Client: The target is a transcriptional regulator from the Terrabacteria group, perhaps only one domain of it.
Target sequence: MRMAQTRTRELGPAARPVAVAEDLDDASAPKASGRVELPRHIRWSGPPLTYDLSDRADRARVYEQVLREGTEDDVRFYVDADQLRELWDELVLPPAVRRAWADWLGRHRREM
Starting antibody Fv, each chain numbered sequentially from its first residue: VH: EVQLQESGPSLVKPSQTLSLTCSVTGDSVSSTAWSWIRKFPGNKLEYMGYILATGYPAYHPSLKSRISITRDTSKNQYYLQLNSVTTEDTATYYCARSIAGYWGQGTSVTVSS VL: DIVLTQSPATLSVTPGDSVSLSCRASQSVVLFLHWYQQKSHESPRLLIKYTSESVSGIPSRFSGSGSGTDFTLSINSVETEDFGMYFCQQNVEPPYTFGGGTKLEIK

Modelled complex:
């Protein structure tokens, strides 16, 4: 059951915690690559679109939608921490979402 | 390798629209975010806004009512329009890529009668 | 808006001195704080990104530190080409803002 009962969506992003996957920089799980189509619970309106994750603009649009609408598991699958940092100025995010991910990136600095 | 060059008038009268062009070589205006930044007399810098790879702009709230940033991908250029200028808009205007590791040379604009 | 306050406004030094320039944010910018240098009649150039990350082509005498609201740009053994303006800038959240600058000048 994908749940979601409409009540979850009716609360909206302003009423719910930002889904921050604290273990995002753990390399144990596979990541989305190549051409993808986002699940309906992430892209719930408009026609289906295929995104090419090798394209910077497409990757940014995927990240925006996933960080805004996705679950922690969606974030773990679609978002790469190094790419999130590289795309930072490209992403248009609600202020709460942007701040939550800025905090995560500050706590999980990439080590060389 | 990435180069940016500003162009436009150096003198604009109050109440007119300031229009500037940034010409980009070595990269595409569709590849990332591109910014307009200005430096006032007295060395204060202001991040005016940017245009995203998708073509959507984002603006400083204090300018939102009178600023427009657009692009032309076929010319590989992006543009600044600032409406209803006053002498307080006198500044050097820079275009810049993303986190501004690449800046244009800057163009000095004076707003005066 | 996040206000970045730089101090001192002017710093007069002799070449060879080591100096620290301060940037304080009105709200936490986490590590999303960058430093620029601007010499007379030149465009600004990026010196340090994300608080402490080096930038290709920038001399190693420039380093950055801090977090949250308090940040420092350090210049070990200032050289004559280092005189000019220094600005901090945040991109943790729009609108992105710059500090008021510190002028580094010869004593």
């Amino acid at each position: 059951m994908r749940m979601a009962q409409t009540r979850t969506r009716e609360l909206g992003p302003a009423a719910r915690p930002v889904a921050v996957a604290e273990d995002l920089d753990d390399a144990s799980a596979p990541k989305a690559s190549g051409r993808v189509e986002l699940p309906r619970h992430i892209r719930w309106s408009g026609p289906p679109l295929t995104y090419d994750l090798s394209d910077r603009a497409d990757r940014a649009r995927v990240y925006e939608q996933v960080l805004r609408e996705g679950t922690e598991d969606d974030v773990r699958f679609y978002v790469d921490a190094d790419q999130l940092r590289e795309l930072w100025d490209e992403l248009v995010l609600p202020p709460a979402v942007r701040r939550a991910w800025a905090d995560w990136l500050g706590r999980h600095r990439r080590e060389m | 390798e990435v180069q940016l060059q500003e162009s436009g008038p150096s003198l604009v009268k109050p109440s007119q629209t300031l229009s500037l062009t940034c010409s980009v070589t070595g990269d595409s205006v569709s590849s990332t975010a591109w910014s307009w930044i200005r430096k006032f007399p007295g060395n204060k810098l202001e991040y005016m806004g940017y245009i995203l790879a998708t073509g959507y702009p984002a603006y400083h709230p204090s300018l939102k009512s009178r600023i427009s940033i657009t692009r032309d991908t076929s010319k590989n250029q992006y543009y600044l329009q600032l409406n209803s200028v006053t002498t307080e808009d006198t500044a050097t205007y820079y275009c810049a890529r993303s986190i501004a590791g690449y800046w244009g040379q800057g163009t000095s604009v004076t707003v005066s009668s | 808006d996040i206000v970045l306050t730089q101090s001192p406004a002017t710093l007069s030094v002799t070449p060879g001195d080591s100096v620290s320039l301060s940037c304080r944010a009105s709200q936490s910018v986490v590590l999303f704080l960058h430093w620029y240098q601007q010499k007379s009649h030149e465009s600004p150039r990026l010196l340090i990104k994300y608080t402490s990350e080096s930038v290709s082509g920038i001399p190693s005498r420039f380093s950055g530190s801090g977090s949250g609201t308090d940040f420092t740009l350090s210049i070990n053994s200032v050289e004559t080409e280092d005189f000019g303006m220094y600005f901090c800038q945040q991109n943790v959240e729009p609108p992105y803002t710059f500090g008021g600058g510190t002028k580094l000048e010869i004593k």
Structures and effects alike are computed: each effect reflects how a structure prediction model scores the interface, and no experiment has confirmed any of them.
The first mutant combines VL E53Y in CDR-L2 with VL P94S in CDR-L3. How does it compare with the parent?

Consultant: It is predicted to weaken binding sharply, so the parent stays. In the parent, VL Glu53 forms a salt bridge with target Arg85, and VL Pro94 lies against target Arg98. The mutant is not placed reliably, so its new contacts can't be read. Tyr carries no negative charge to offer Arg85, which may contribute, but the two mutations are not separated here.

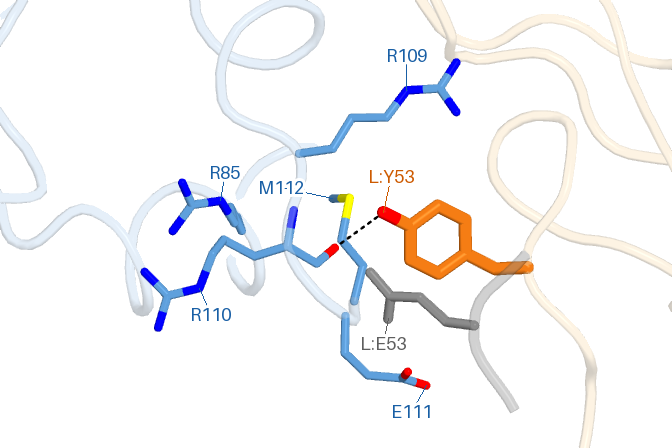
VL E53Y near target Arg85, Arg109, Arg110, Glu111 and Met112, with the old side chain in gray, the new one in orange and the target in blue. Dashes in these pictures mark polar contacts in a single prediction; the description keeps to bonds found in a majority of the models.

Client: What if the same parent takes VL Y50E in CDR-L2, with V92E and P94S in CDR-L3?

Consultant: Binding is again predicted to weaken sharply, and the parent is kept. VL Tyr50 rests on target Arg85, while the backbone of VL Val92 hydrogen-bonds to target Arg98. The model gives no dependable position for the mutant. Two new acids near arginines might look favorable on charge alone, so charge does not explain the loss, and the culprit among the three mutations remains unknown.

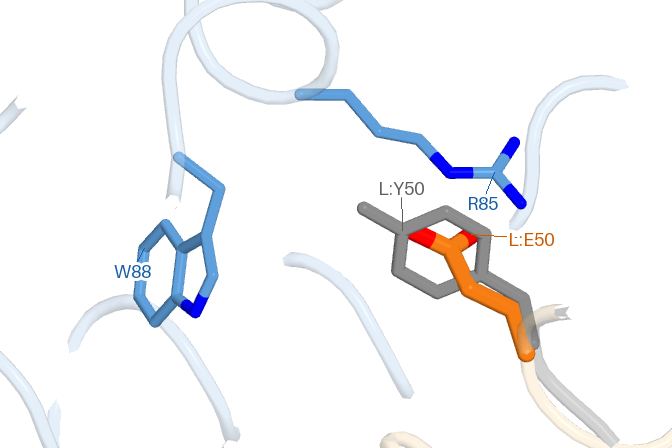
VL Y50E, laid onto the earlier design's pose, with target Arg85 and Trp88.

Client: Now VL P94T alone, in CDR-L3?

Consultant: This mutant is predicted to leave binding essentially unchanged, so the parent is retained. Pro94 touches target Arg98, and Thr94 makes no lasting contact with the target. That single contact therefore seems dispensable in the model. Thr is not Ser, though, so this result doesn't fully clear P94S of blame in the earlier combinations.

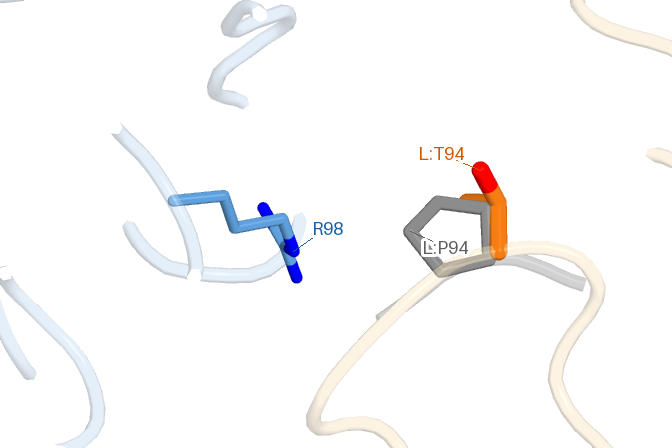
VL P94T beside target Arg98.

Client: And VL E53D in CDR-L2 together with VL V92S in CDR-L3?

Consultant: A sharp loss of binding is predicted, and the parent stands. Glu53 pairs with target Arg85, and Val92 bonds to target Arg98 through its backbone; neither replacement is placed with confidence. Asp keeps the negative charge but is shorter than Glu, so reduced reach is a plausible factor. V92S changes at the same time, so the loss can't be pinned on either one.

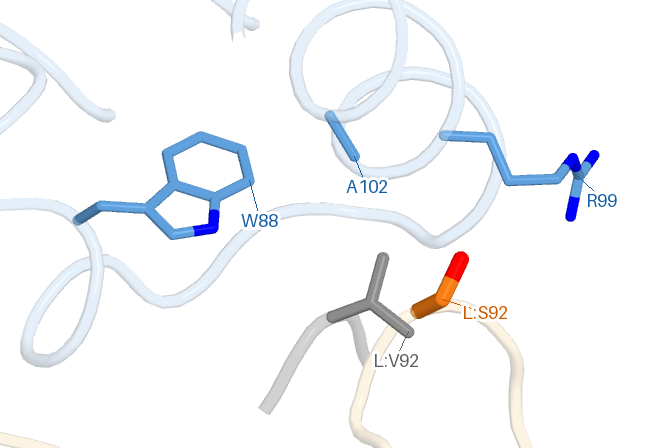
VL V92S with target Trp88, Arg99 and Ala102.

Client: In CDR-L1, what do VL S28L and V29L do together?

Consultant: They are predicted to weaken binding, and the parent carries on. Ser28 uses its backbone to hydrogen-bond target Arg99, while Val29 has no stable target contact. The mutant's placement is too uncertain to show what replaces them. Putting a larger, greasy side chain near a charged arginine may be unhelpful, but the pair is tested only as a unit.

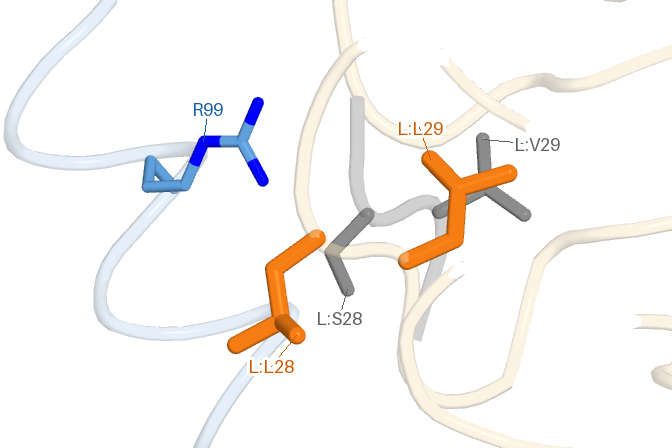
VL S28L and V29L near target Arg99.

Client: Next, VH Y50S in CDR-H2, VL Y50N in CDR-L2 and VL Y96E in CDR-L3, all in one mutant?

Consultant: Weaker binding is predicted, and the parent remains. VH Tyr50 only grazes target Asp89, and Ser50 has no steady contact. VL Tyr50 gives up its contact with target Arg85, though Asn50 gains a backbone hydrogen bond to target Arg109. VL Tyr96 hydrogen-bonds to target Asp89 and Arg98 and lies against Asp89; Glu96 keeps none of this. Elsewhere, VH Thr32, Ala33 and Leu52 lose contacts with target Arg56 or Glu90. Repulsion between Glu96 and Asp89 is possible, but the combination hides each mutation's share.

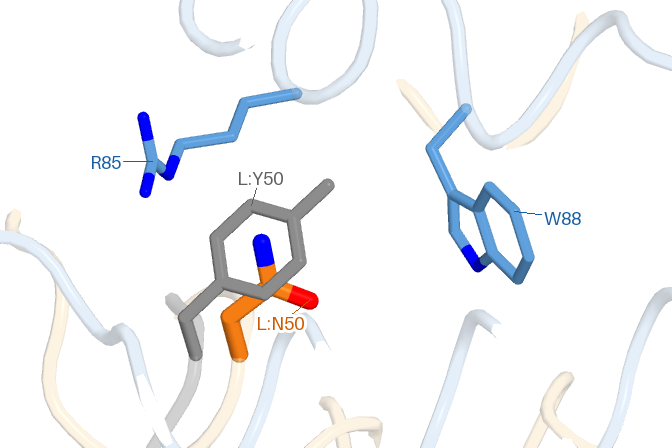
VL Y50N with target Arg85 and Trp88.

Client: Does VL Y96D, made alone in CDR-L3, behave similarly?

Consultant: No, binding is predicted to stay about the same, and the parent is unchanged. Asp96 loses Tyr96's contacts with target Asp89 and Arg98 and sits near Asp89, a like charge. VL Tyr50 and Glu53 also lose their contacts with target Arg85. Those changes would suggest a penalty, so the contacts do not explain the neutral result.

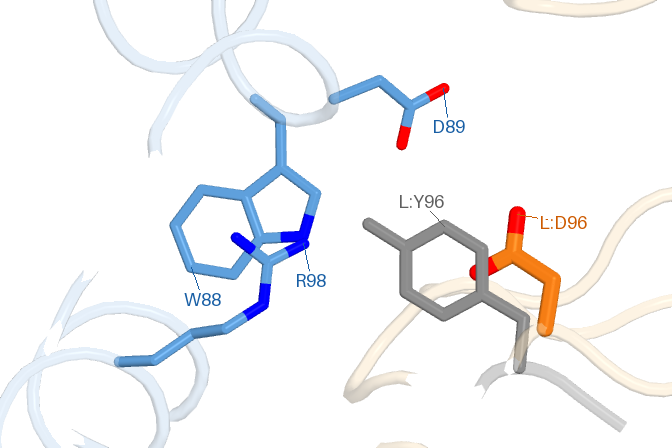
VL Y96D with target Trp88, Asp89 and Arg98.

Client: What about VL F32M in CDR-L1?

Consultant: This single mutation is predicted to weaken binding sharply, so Phe32 stays in the parent. Phe32 nestles among target Trp88, Ala102 and Leu105, a largely nonpolar patch. Met32 has no reliable modelled position. Met is also greasy, so the likely loss is the aromatic ring rather than hydrophobicity as such.

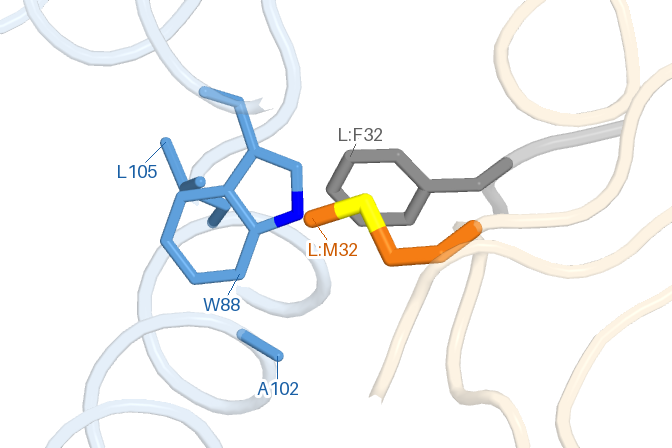
VL F32M facing target Trp88, Ala102 and Leu105.

Client: Turning to CDR-H2, how does VH L52Y fare?

Consultant: It is predicted to make almost no difference, and the parent keeps Leu52. Leu52 lies against target Glu90 and Val92; Tyr52 retains the contact with Val92 but not Glu90. Tyr's ring can still offer a nonpolar surface to Val92, which may be why the swap is tolerated.

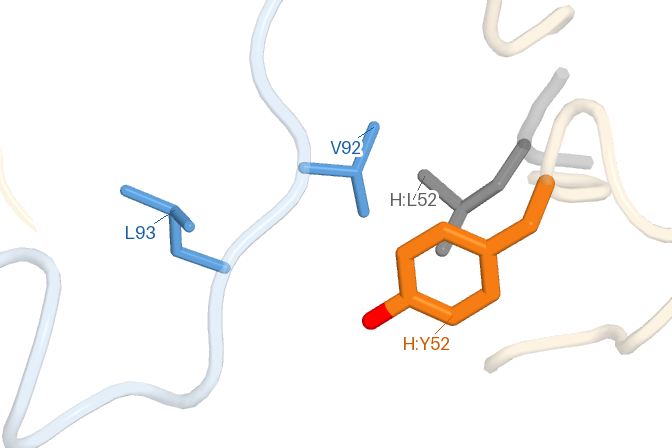
VH L52Y near target Val92 and Leu93, with the old binder laid onto the new pose.

Client: And VH S31D in CDR-H1?

Consultant: Predicted binding is about level with the parent, which is not replaced. Both Ser31 and Asp31 hydrogen-bond to target Arg56 through the backbone. Since that bond does not depend on the side chain, its survival fits the flat result. VL Tyr50 loses its contact with target Arg85, without a visible penalty.

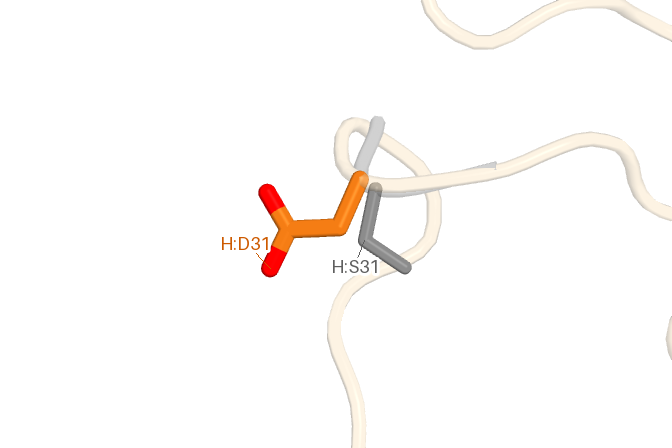
VH S31D, with no target residue close enough to be drawn.

Client: Suppose VH S31N in CDR-H1, VH A53G in CDR-H2 and VL S28K in CDR-L1 come together?

Consultant: That mutant is predicted to bind less well, so the parent holds. VH Ser31's backbone bond to target Arg56 disappears, as do Ala53's contact with target Ala57 and backbone bond to target Glu90. VL Lys28 swaps a backbone bond to target Arg99 for a salt bridge with target Asp103, and VL Val30 gains contact with target Gly106. VH Thr32, Ala33 and Thr54 also lose contacts. The new charge pair apparently does not compensate, but no single mutation can be blamed.

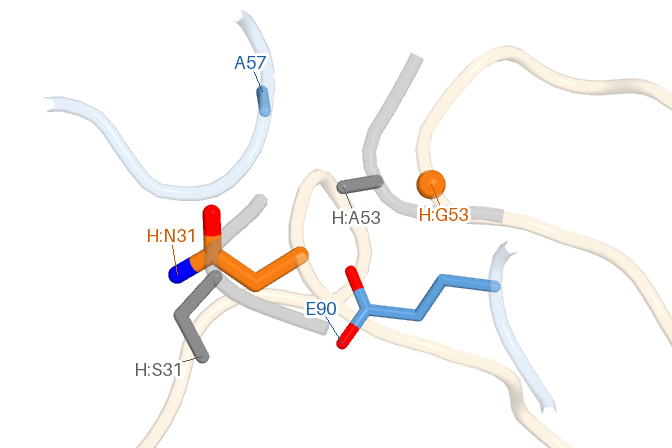
VH A53G and S31N with target Ala57 and Glu90.

Client: What does VH A33G do by itself in CDR-H1?

Consultant: It is predicted to strengthen binding, and Gly33 joins the parent. The residue's backbone hydrogen bond to target Glu90 is present before and after. VL Tyr50 and Glu53 actually lose their contacts with target Arg85, so the listed contacts do not account for the gain. Gly's smaller size may ease the local fit, but that is only an inference.

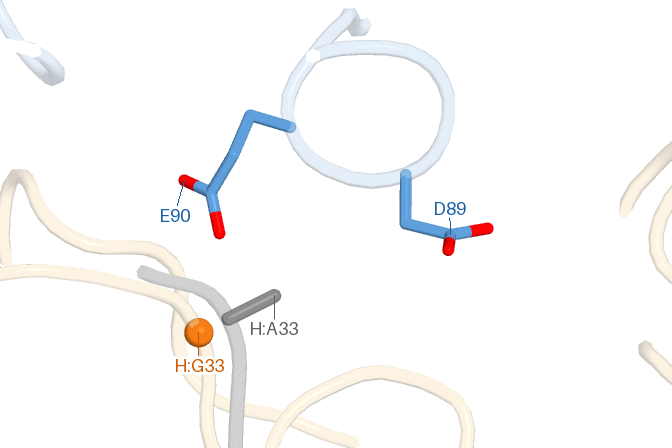
VH A33G beside target Asp89 and Glu90.

Client: On that parent, what happens with VH T32R in CDR-H1, VH S98V in CDR-H3 and VL L31I in CDR-L1?

Consultant: Together they are predicted to strengthen binding again, and all three carry forward. VH Thr32 sits against target Arg56 and hydrogen-bonds to it; Arg32 is near that like charge but forms a salt bridge with target Glu86. VH Ser98 brushes target Asp89, whereas Val98 makes a fuller contact. VL Ile31 keeps Leu31's contacts with target Gly106 and Arg109. The new salt bridge is a plausible contributor, though the gain belongs to the trio.

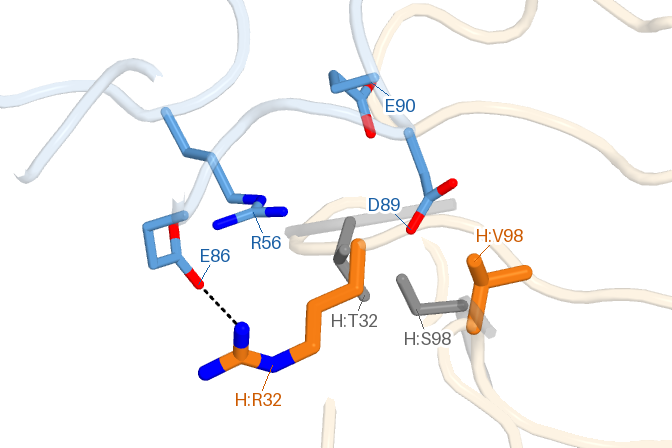
VH T32R and S98V with target Arg56, Glu86, Asp89 and Glu90.

Client: From there, how about VH R32L, VH V98L and VL Y50S?

Consultant: Binding is predicted to weaken sharply, so the parent keeps Arg32, Val98 and Tyr50. The binder also shifts on the target. VH Leu32 cannot form Arg32's salt bridge with target Glu86 and lies against Glu90 instead. VH Leu98 moves from Asp89 to Glu90 and Val92, while VL Ser50 gains a backbone bond to target Arg109. VH Leu52 trades Glu90 for Val92, Ile99 gains contact with Asp89, and Ser31 and Ala53 lose backbone bonds to Arg56 and Glu90. Losing the charge pair may matter, but the three mutations are not isolated.

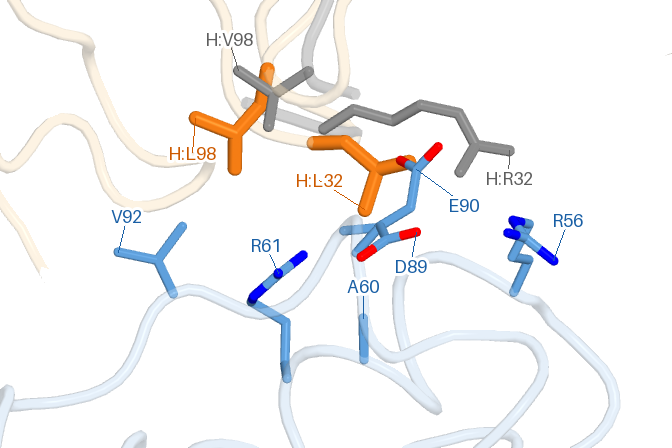
VH R32L and V98L near target Arg56, Ala60, Arg61, Asp89, Glu90 and Val92, with the old binder laid onto the new pose.

Client: And VH P57T with VL T51I, both in second CDRs?

Consultant: The pair is predicted to strengthen binding, and both mutations enter the parent. VH residue 57 has no steady target contact before or after, and VL residue 51 stays at the fringe of target Arg109. Nearby, VH Ala53 gains contact with target Ala57, while Thr54 loses a hydrogen bond to target Arg61. These small changes do not clearly explain the improvement.

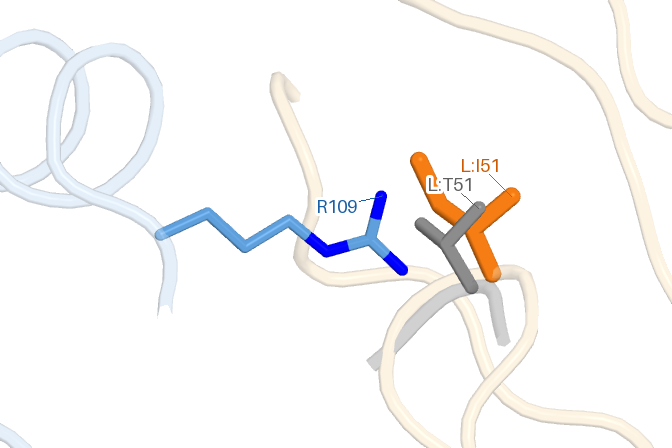
VL T51I near target Arg109.

Client: Which design is best overall, and what does this target want from a binder?

Consultant: The last parent is best, with a large predicted gain in binding over the start. It carries VH T32R, A33G, P57T and S98V, plus VL L31I and T51I.
Final Fv sequence: VH: EVQLQESGPSLVKPSQTLSLTCSVTGDSVSSRGWSWIRKFPGNKLEYMGYILATGYTAYHPSLKSRISITRDTSKNQYYLQLNSVTTEDTATYYCARVIAGYWGQGTSVTVSS VL: DIVLTQSPATLSVTPGDSVSLSCRASQSVVIFLHWYQQKSHESPRLLIKYISESVSGIPSRFSGSGSGTDFTLSINSVETEDFGMYFCQQNVEPPYTFGGGTKLEIK

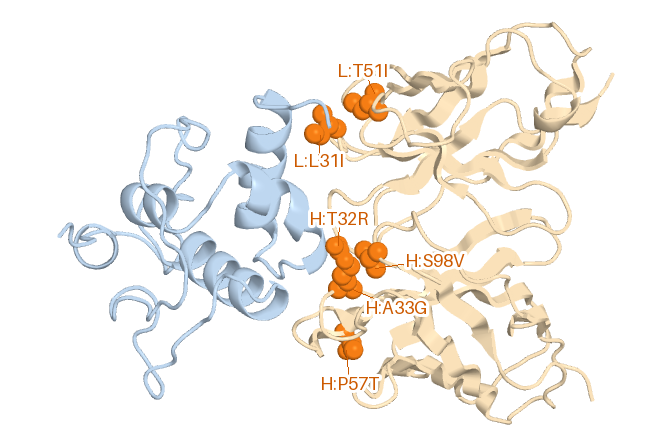
The whole final complex, with the target in pale blue, the binder in pale orange and the side chains that differ from the start as orange spheres.

Client: Which positions should a designer protect, and which can move?

Consultant: The predictions most clearly favor an aromatic Phe at VL 32, against target Trp88, Ala102 and Leu105; even greasy Met fails there. They also favor Gly at VH 33, the one gain from a single mutation.

The target surface mixes basic and acidic residues, so charges need matching partners. Arg at VH 32 can reach target Glu86, and the mutant replacing it with Leu does much worse, though other changes accompany both results. At VH 98, Val appears in a gain and the larger Leu in a loss, again in combinations. VL Glu93 pairs with target Arg99 in the final model, but is never varied.

Keeping Tyr at VL 50 and Glu at VL 53 is the cautious choice, since every mutant changing either is predicted to be worse. None isolates them, and their contacts with Arg85 can vanish without a penalty. Likewise, VL Ser28 is best left alone, as both mutants altering it lose ground in company.

There is more freedom at VL 94, where Thr is tolerated, at VL 96, where Asp is, and at VH 31 and 52, where Asp and Tyr are. That tolerance covers those swaps only. What to avoid is replacing the VL 32 ring, or assuming that an added charge or one new contact will repay losses elsewhere.